# Mutating an antibody against an Imm1 family immunity protein

The target is an Imm1 family immunity protein from uncultured Jatrophihabitans sp., or possibly one domain of it.

Target sequence: MTDVTMTWDGDDGEVVNPPVEELVRRIRALDGQRLTIVTLQSETGYFAVGGSAFDGLVVYADLGDGDFWSVLSPVTSSTRTVTVVAGGQPGDYEERLVTTAEVAVSAATQFLASGTLSGDAEWIKS

Starting antibody Fv, numbered sequentially along each chain: VH: QVQLQESGPGLVAPSQSLSITCTVSGFSLTDYDVNWVRQPPGKGLEWLGMIEDFLVIGYNSALKSRLSISKDNSKSQVFLKMNSLHTDDTARYYCARTEYGALAYWGQGTTVTVSS VL: DIVLTQSPASLSASVGETVTITCRASGNYLILFAWYQQKQGKSPQLLVYYAKKLADGVPSRFSGSGSGTQYSLKINSLQPDDFGSYYCQHRIMHFLTFGGGTKLEIK

In silico complex, binder last:
Amino acid sequence: MTDVTMTWDGDDGEVVNPPVEELVRRIRALDGQRLTIVTLQSETGYFAVGGSAFDGLVVYADLGDGDFWSVLSPVTSSTRTVTVVAGGQPGDYEERLVTTAEVAVSAATQFLASGTLSGDAEWIKS
Amino acid sequence: QVQLQESGPGLVAPSQSLSITCTVSGFSLTDYDVNWVRQPPGKGLEWLGMIEDFLVIGYNSALKSRLSISKDNSKSQVFLKMNSLHTDDTARYYCARTEYGALAYWGQGTTVTVSS
Amino acid sequence: DIVLTQSPASLSASVGETVTITCRASGNYLILFAWYQQKQGKSPQLLVYYAKKLADGVPSRFSGSGSGTQYSLKINSLQPDDFGSYYCQHRIMHFLTFGGGTKLEIK
């Protein structure tokens, strides 16, 4: 059994082994301005959701094997870039990497429970 | 064998643009991301940005308005462009490949001097 | 933004000594820390990734440690080849930040 620590920006808080409802609440509160990132970290893995629950989220995972994974959007394959602010830093992301709050919450909940990538989402390796 | 090599203009006038090419070999740009880092003389390392195949282009936020990063996978080249140069942009410019979230392979760097 | 405060900025030591360099992050984001060595006139070289894992070919006298906001690089039994500059680096998603560096000089 491995502890999972949730962290977030804004007030830079943390909770060890967060309840699922707190994880969901913090992801849905991301506004891309003051609150821009929620992370889950375990001994062997790292998971991050960045951006705005209202305008679009990017989802990123490292399972400790040297590869990074991103969630593909379920609604667009557009390669046009948009700016997403994560961890207070703006980056240019293709729209096909910018997903919905529902997808991000589902993926984060799976990672919290099992430390694995959600089979319900489409992942691409970085 | 993994190699990265930077090629740049050497001397550039202020207010002009800088273009640097990173030519890679021993790996495919479709499989790995490449980062740009610079180092002014006698100073520390400053991350400039990165590009990966499925198109995140991350930038140092302080420099984002002046930077453009692109690549050509078929030529095994990554490009850095910086506009509106100032003498403070004088530095050695490196490209480096990420592995395990860190910069495992570095080019030798190319020096760019911004001077009248 | 995460700011990395690296200490000390410079350090003098003799061959055979043990030294520790520290890096403090302004936020509490995870274990994606790396350490680099740069010898004068050369490109940086990766020493440590994932805060604690040695890169290939790095001698075991180097060790990384830390979690949360505090990270350290320890060099046991300094060798002449170890003098140079050292940088910590933190990654959040696609964004990297370097510490200000530590210059390790021979006493």
């Amino acid at each position: 059994m491995t502890d999972v620590t949730m962290t977030w920006d804004g007030d830079d808080g943390e909770v060890v082994n967060p309840p699922v409802e707190e994880l969901v609440r913090r992801i849905r509160a991301l506004d891309g301005q003051r609150l821009t990132i929620v992370t889950l970290q375990s001994e062997t893995g790292y998971f991050a959701v960045g951006g705005s629950a209202f305008d679009g989220l990017v989802v990123y995972a490292d399972l400790g094997d040297g590869d990074f994974w991103s969630v593909l959007s379920p609604v667009t394959s557009s390669t046009r870039t948009v700016t997403v602010v994560a961890g207070g830093q703006p980056g240019d992301y293709e729209e096909r990497l910018v997903t919905t709050a529902e997808v991000a919450v589902s993926a984060a909940t799976q990672f919290l429970a099992s430390g694995t990538l959600s089979g319900d989402a489409e992942w691409i390796k970085s | 064998q993994v190699q990265l090599q930077e090629s740049g203009p050497g001397l550039v006038a202020p207010s002009q643009s800088l273009s640097i090419t990173c030519t890679v070999s021993g790996f495919s740009l479709t499989d790995y991301d490449v980062n740009w880092v610079r180092q002014p003389p006698g100073k520390g390392l400053e991350w400039l940005g990165m590009i990966e195949d499925f198109l995140v282009i991350g930038y140092n936020s302080a420099l984002k308005s002046r930077l453009s990063i692109s690549k050509d996978n078929s030529k095994s080249q990554v490009f850095l462009k910086m506009n509106s140069l100032h003498t403070d942009d004088t530095a050695r410019y490196y490209c480096a490949r990420t592995e395990y979230g860190a910069l495992a392979y570095w080019g030798q760097g190319t020096t760019v001097t911004v001077s009248s | 933004d995460i700011v990395l405060t690296q200490s000390p900025a410079s350090l003098s030591a003799s061959v055979g000594e043990t030294v520790t360099i520290t890096c403090r992050a302004s936020g509490n984001y995870l274990i994606l820390f790396a350490w680099y060595q740069q010898k004068q006139g050369k490109s940086p070289q990766l020493l440590v990734y994932y805060a604690k894992k040695l890169a290939d070919g790095v001698p075991s006298r180097f060790s990384g440690s830390g979690s949360g906001t505090q990270y350290s690089l320890k060099i046991n039994s300094l060798q002449p080849d170890d003098f140079g500059s050292y940088y910590c680096q933190h990654r959040i998603m696609h964004f990297l930040t370097f510490g200000g560096g530590t210059k390790l000089e021979i006493k």

All structures here are computer models, and their binding effects are predicted rather than measured.

## Around target Y93 and the G66 loop

Compared with the starting design, our first incumbent, does heavy V56E improve binding?

Result: No, predicted binding declines. In CDR-H2, valine packs against target Y93. Glutamate keeps that contact, reaches target L97 and hydrogen-bonds to target S70. Placing a charge among greasy side chains may cost more than the new bond repays.

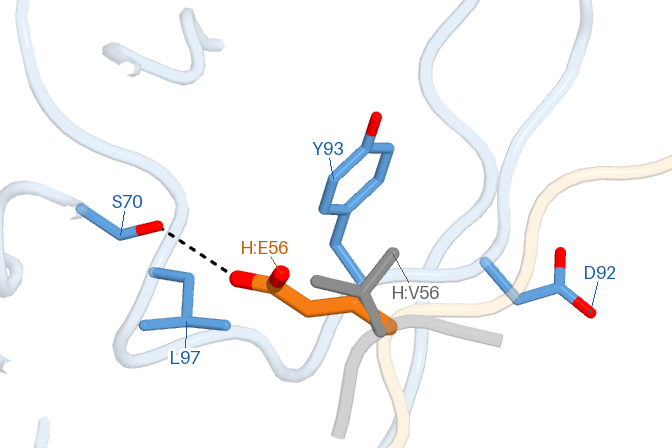
Heavy V56E with target S70, Y93 and L97, showing the old side chain in gray, the new in orange and the target's residues in blue. Each close-up shows one of several predicted models, with close polar atoms joined by dashes; the text follows the consensus of the predictions, so the two can differ.

Is heavy Y100D deleterious to binding?

Result: No, it is predicted to be neutral. The CDR-H3 tyrosine rests on target D65 and G66, whereas aspartate only grazes target G66 and F68. The ring apparently contributes little.

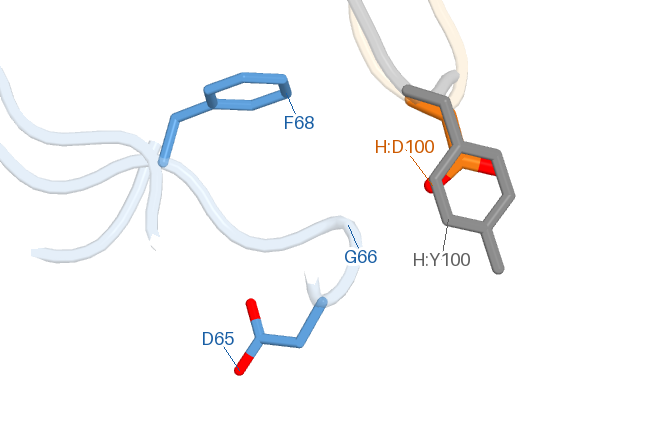
Heavy Y100D with target D65, G66 and F68.

How is binding affected by heavy Y100H with light I31G?

Result: Negatively, in the model. Histidine just brushes target D65 and G66. In CDR-L1, glycine gives up isoleucine's packing and backbone hydrogen bond with target Q41, and light N28 loses its bond to target E14. Since heavy 100 has already tolerated a change, a loosened CDR-L1 is the likelier cause, though the pairing leaves this unproven.

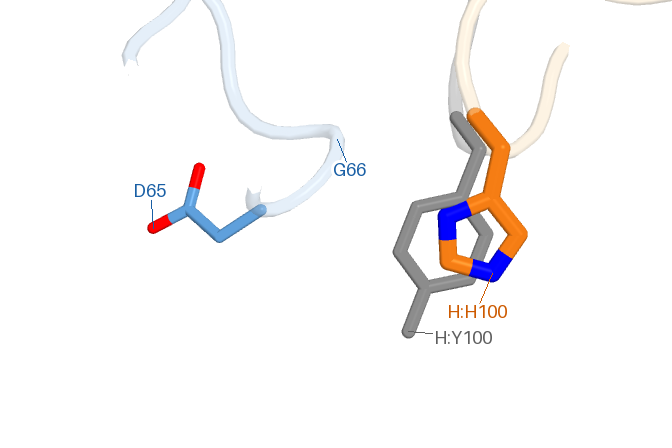
Heavy Y100H with target D65 and G66.

## The CDR3 loops

Does light F95H improve on the incumbent?

Result: Yes, predicted binding improves. In CDR-L3, phenylalanine lies across target Q89, P90 and G91. Histidine concentrates on Q89, packing against it and hydrogen-bonding to it, and light D1 also gains a bond to Q89. A polar ring plausibly suits that amide better. This mutant becomes the incumbent.

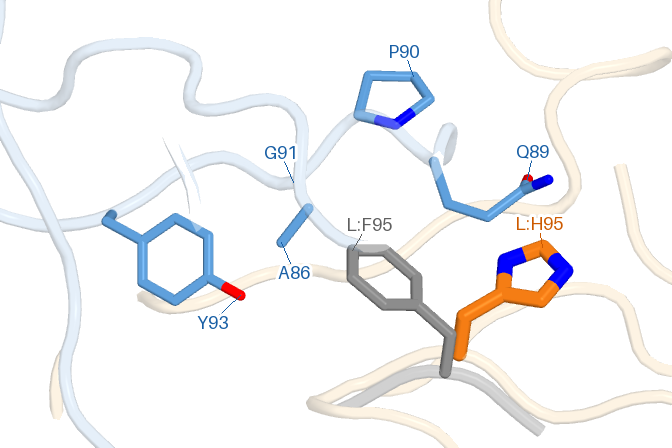
Light F95H with target Q89, P90, G91 and Y93.

Is heavy G101S with light I92Q deleterious?

Result: No, the pair is predicted to be advantageous. Glycine hardly meets target F68, while serine donates a hydrogen bond to target D62. Glutamine packs on target I37, as isoleucine did. Nearby, light L32 settles on target D62, light R91 meets target F68, and light Y50 bonds to the backbone of target G66. The serine bond is an appealing explanation, but neither mutation is tested alone. Both join light F95H in the new incumbent.

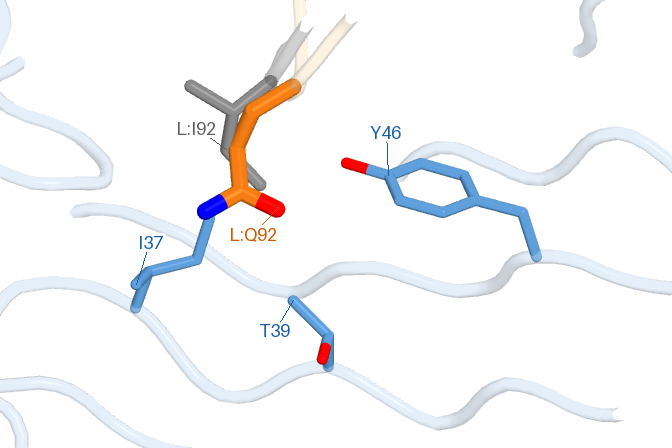
Light I92Q with target I37, T39 and Y46.

## The target's C-terminus and Q41 strand

How does heavy D53P affect binding?

Result: Negatively, by prediction. The CDR-H2 aspartate has no stable target contact. Proline packs on target S126, but neighbouring heavy E52 loses its hydrogen bond to that residue. Proline restricts the backbone and lacks an amide hydrogen, so it may disturb the loop.

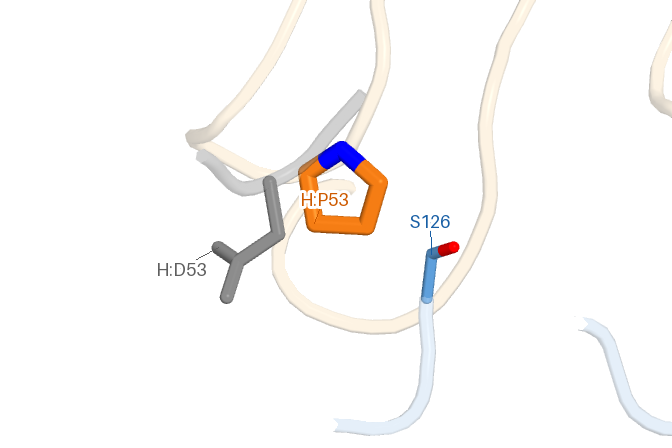
Heavy D53P with target S126.

Does heavy Y100F with light L30N bind better than the incumbent?

Result: No, predicted binding is on a par. Phenylalanine keeps tyrosine's contact with target G66, suggesting the hydroxyl is dispensable. Leucine only skims target Q41, whereas asparagine packs on target Q41 and Y46 and bonds to Q41 through its backbone. Light I31 loses its contact with target Y46, however, so gains and losses may cancel. The incumbent stays.

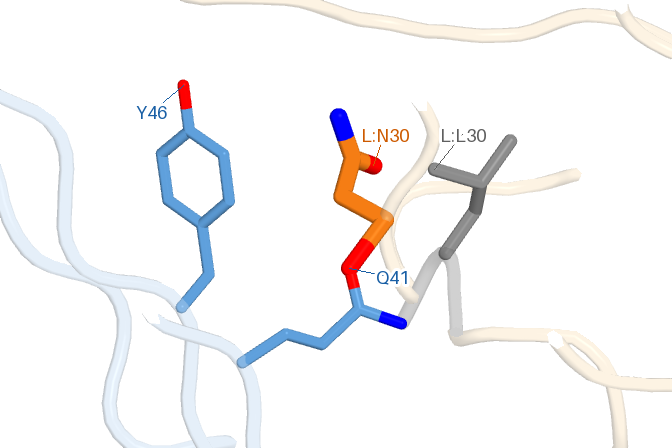
Light L30N with target Q41 and Y46.

Is light Y29I with light H95Q deleterious?

Result: Yes, it is predicted to be. Tyrosine packs on target T5, while isoleucine leaves it and scarcely reaches target Q41. Glutamine retains histidine's packing on target Q89, but the bond from light D1 to Q89 disappears, as does the contact of light R91 with target F68. Either mutation could be responsible.

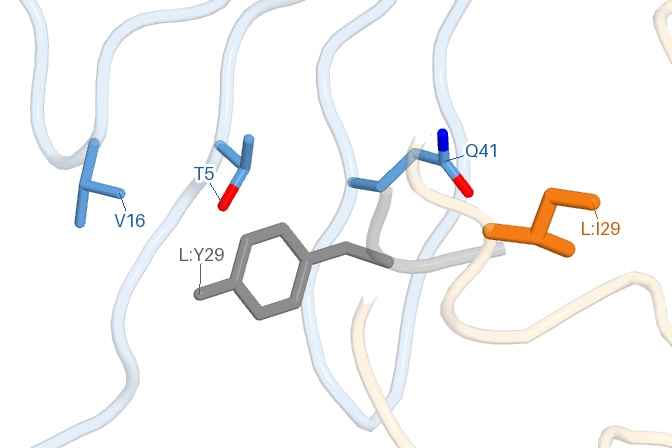
Light Y29I with target T5, V16 and Q41.

What do heavy F54L and light Y29F together do to binding?

Result: Very little, in the model. Leucine keeps phenylalanine's hydrophobic contacts with target L97 and I124, dropping target R96. At light 29, phenylalanine leaves target T5 and only grazes target Q41. Losing T5 thus seems affordable, and is unlikely to explain the previous mutant by itself.

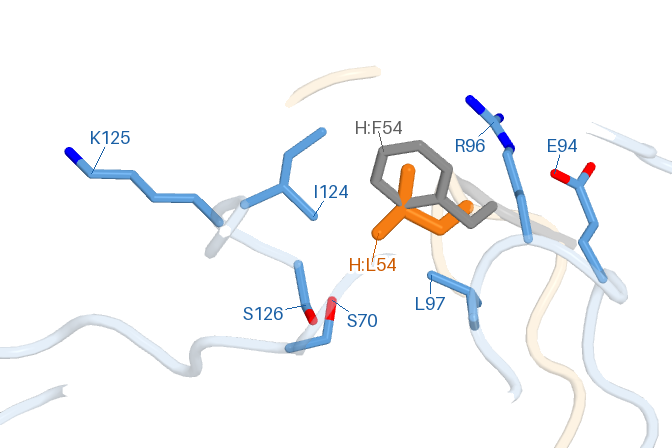
Heavy F54L with target R96, L97 and I124.

Does heavy S101V with light L32K improve on the incumbent?

Result: No, predicted binding declines sharply. Valine packs on target F68 but cannot replace serine's hydrogen bond to target D62. Lysine abandons leucine's packing on target Y46 and D62, forming no salt bridge and merely brushing target Q41 and G45. Farther away, heavy F54 loses its contacts. Removing two partners of D62 at once may explain the large drop, though their shares cannot be separated.

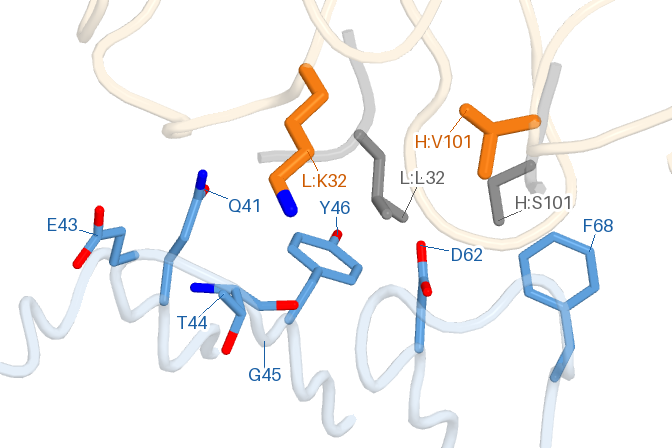
Light L32K and heavy S101V with target Q41, G45, Y46, D62 and F68.

Is heavy D53P with heavy F54L deleterious?

Result: Yes, the prediction is unfavourable. Proline, replacing an aspartate with no steady contact, barely reaches target S126. Leucine holds target L97 and I124 and trades target R96 for S126. Proline is the likely culprit, since it hurts alone and F54L was tolerated in another pairing. Heavy E52 keeps its bond this time, which points toward loop shape as the common problem.

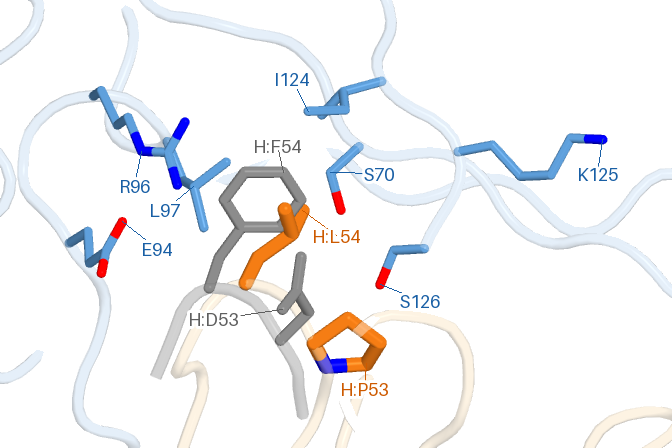
Heavy F54L and heavy D53P with target R96, L97, I124 and S126.

How is binding affected by light L30I?

Result: Negatively, as modelled. Both leucine and isoleucine make only glancing contact with target Q41, so the contacts do not explain the decline. Branching next to the backbone might suit CDR-L1 poorly.

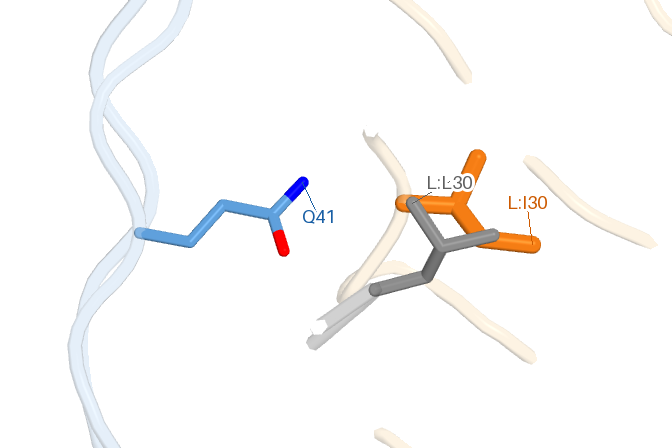
Light L30I with target Q41.

## At target E14, Y93 and Y46

Does light N28K with light R91Y bind better than the incumbent?

Result: No, predicted binding declines. Lysine replaces asparagine's hydrogen bond to target E14 with a salt bridge and adds a backbone bond to target Q41. Tyrosine exchanges arginine's packing on target F68 for packing and a hydrogen bond with target Y60. Meanwhile, light D1 loses its bond to target Q89, and CDR-H2 contacts shift. The attractive new bonds may not offset these rearrangements, and neither mutation can be singled out.

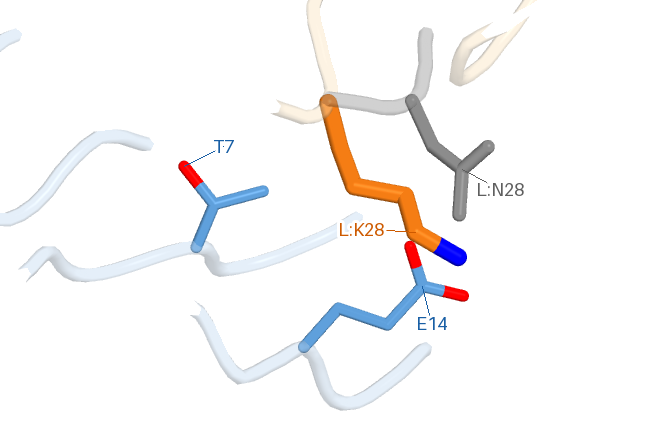
Light N28K with target T7 and E14.

Is heavy V56F deleterious?

Result: No, it is predicted to be neutral. Phenylalanine keeps valine's contact with target Y93 and adds target G91. Heavy K64 gains a salt bridge with target D92, while heavy F54 lets go of target R96, L97 and I124. Set beside V56E, this suggests the site accepts extra bulk more readily than negative charge.

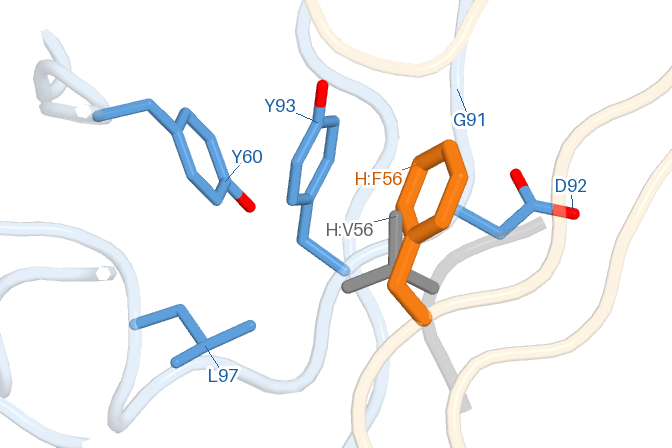
Heavy V56F with target G91, D92, Y93 and L97.

How does light I31N affect binding?

Result: Negatively, by prediction. Isoleucine packs on target Y46 and bonds through its backbone to target Q41. Asparagine loses both interactions, and light L32 slips off target D62. The same Q41 bond vanished with glycine, suggesting that a hydrophobic side chain holds this backbone in place.

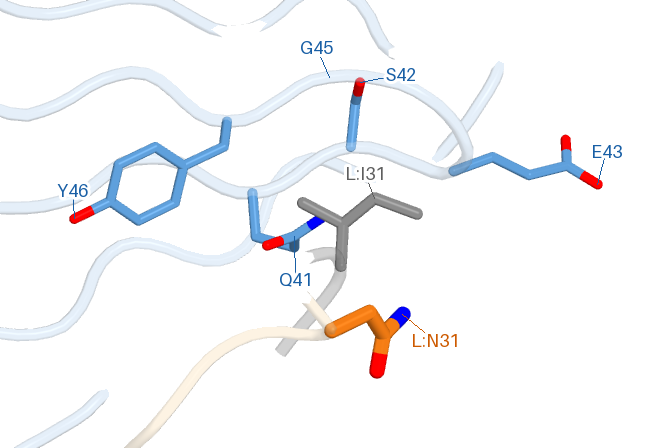
Light I31N with target Q41, G45 and Y46.

## What the target wants

The best design overall carries light F95H, heavy G101S and light I92Q. It is predicted to bind better than the start, with a confidently modelled interface.

Its sequence: VH: QVQLQESGPGLVAPSQSLSITCTVSGFSLTDYDVNWVRQPPGKGLEWLGMIEDFLVIGYNSALKSRLSISKDNSKSQVFLKMNSLHTDDTARYYCARTEYSALAYWGQGTTVTVSS VL: DIVLTQSPASLSASVGETVTITCRASGNYLILFAWYQQKQGKSPQLLVYYAKKLADGVPSRFSGSGSGTQYSLKINSLQPDDFGSYYCQHRQMHHLTFGGGTKLEIK

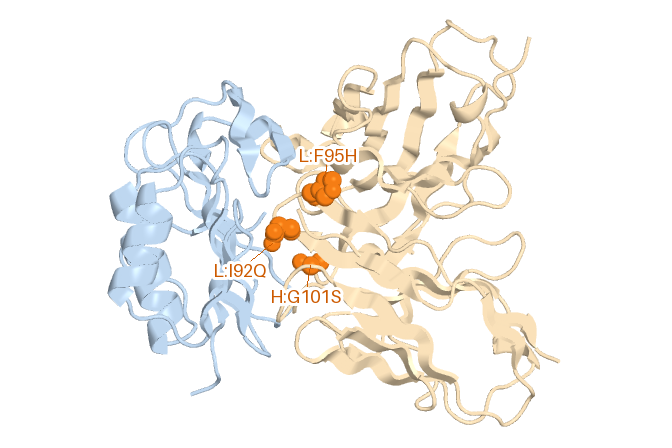
The final complex, with the target pale blue, the antibody pale orange and side chains that differ from the start as orange spheres.

Around target D62, the predictions favor hydroxyl donors at heavy S101 and light Y50, with light L32 packing alongside. They favor hydrophobic light I31 against target Y46, its backbone bonded to target Q41. At target Q89 they favor histidine over phenylalanine at light 95, with light D1 bonding nearby. Light Q92 lies on target I37, although its own contribution is unresolved.

Several other contacts are never tested by mutation. Light M93 fills a hydrophobic patch of target I37, A48, V58, Y60 and A86, light H94 packs on target Y60 and Y93, and heavy I57 pairs backbones with target D92.

The models accept valine or phenylalanine at heavy 56, phenylalanine or leucine at heavy 54, and varied chemistry at heavy 100. They disfavor glutamate at heavy 56, proline at heavy 53, isoleucine at light 30, and asparagine or probably glycine at light 31. Above all, they argue against replacing heavy S101 and light L32 together with side chains that abandon target D62.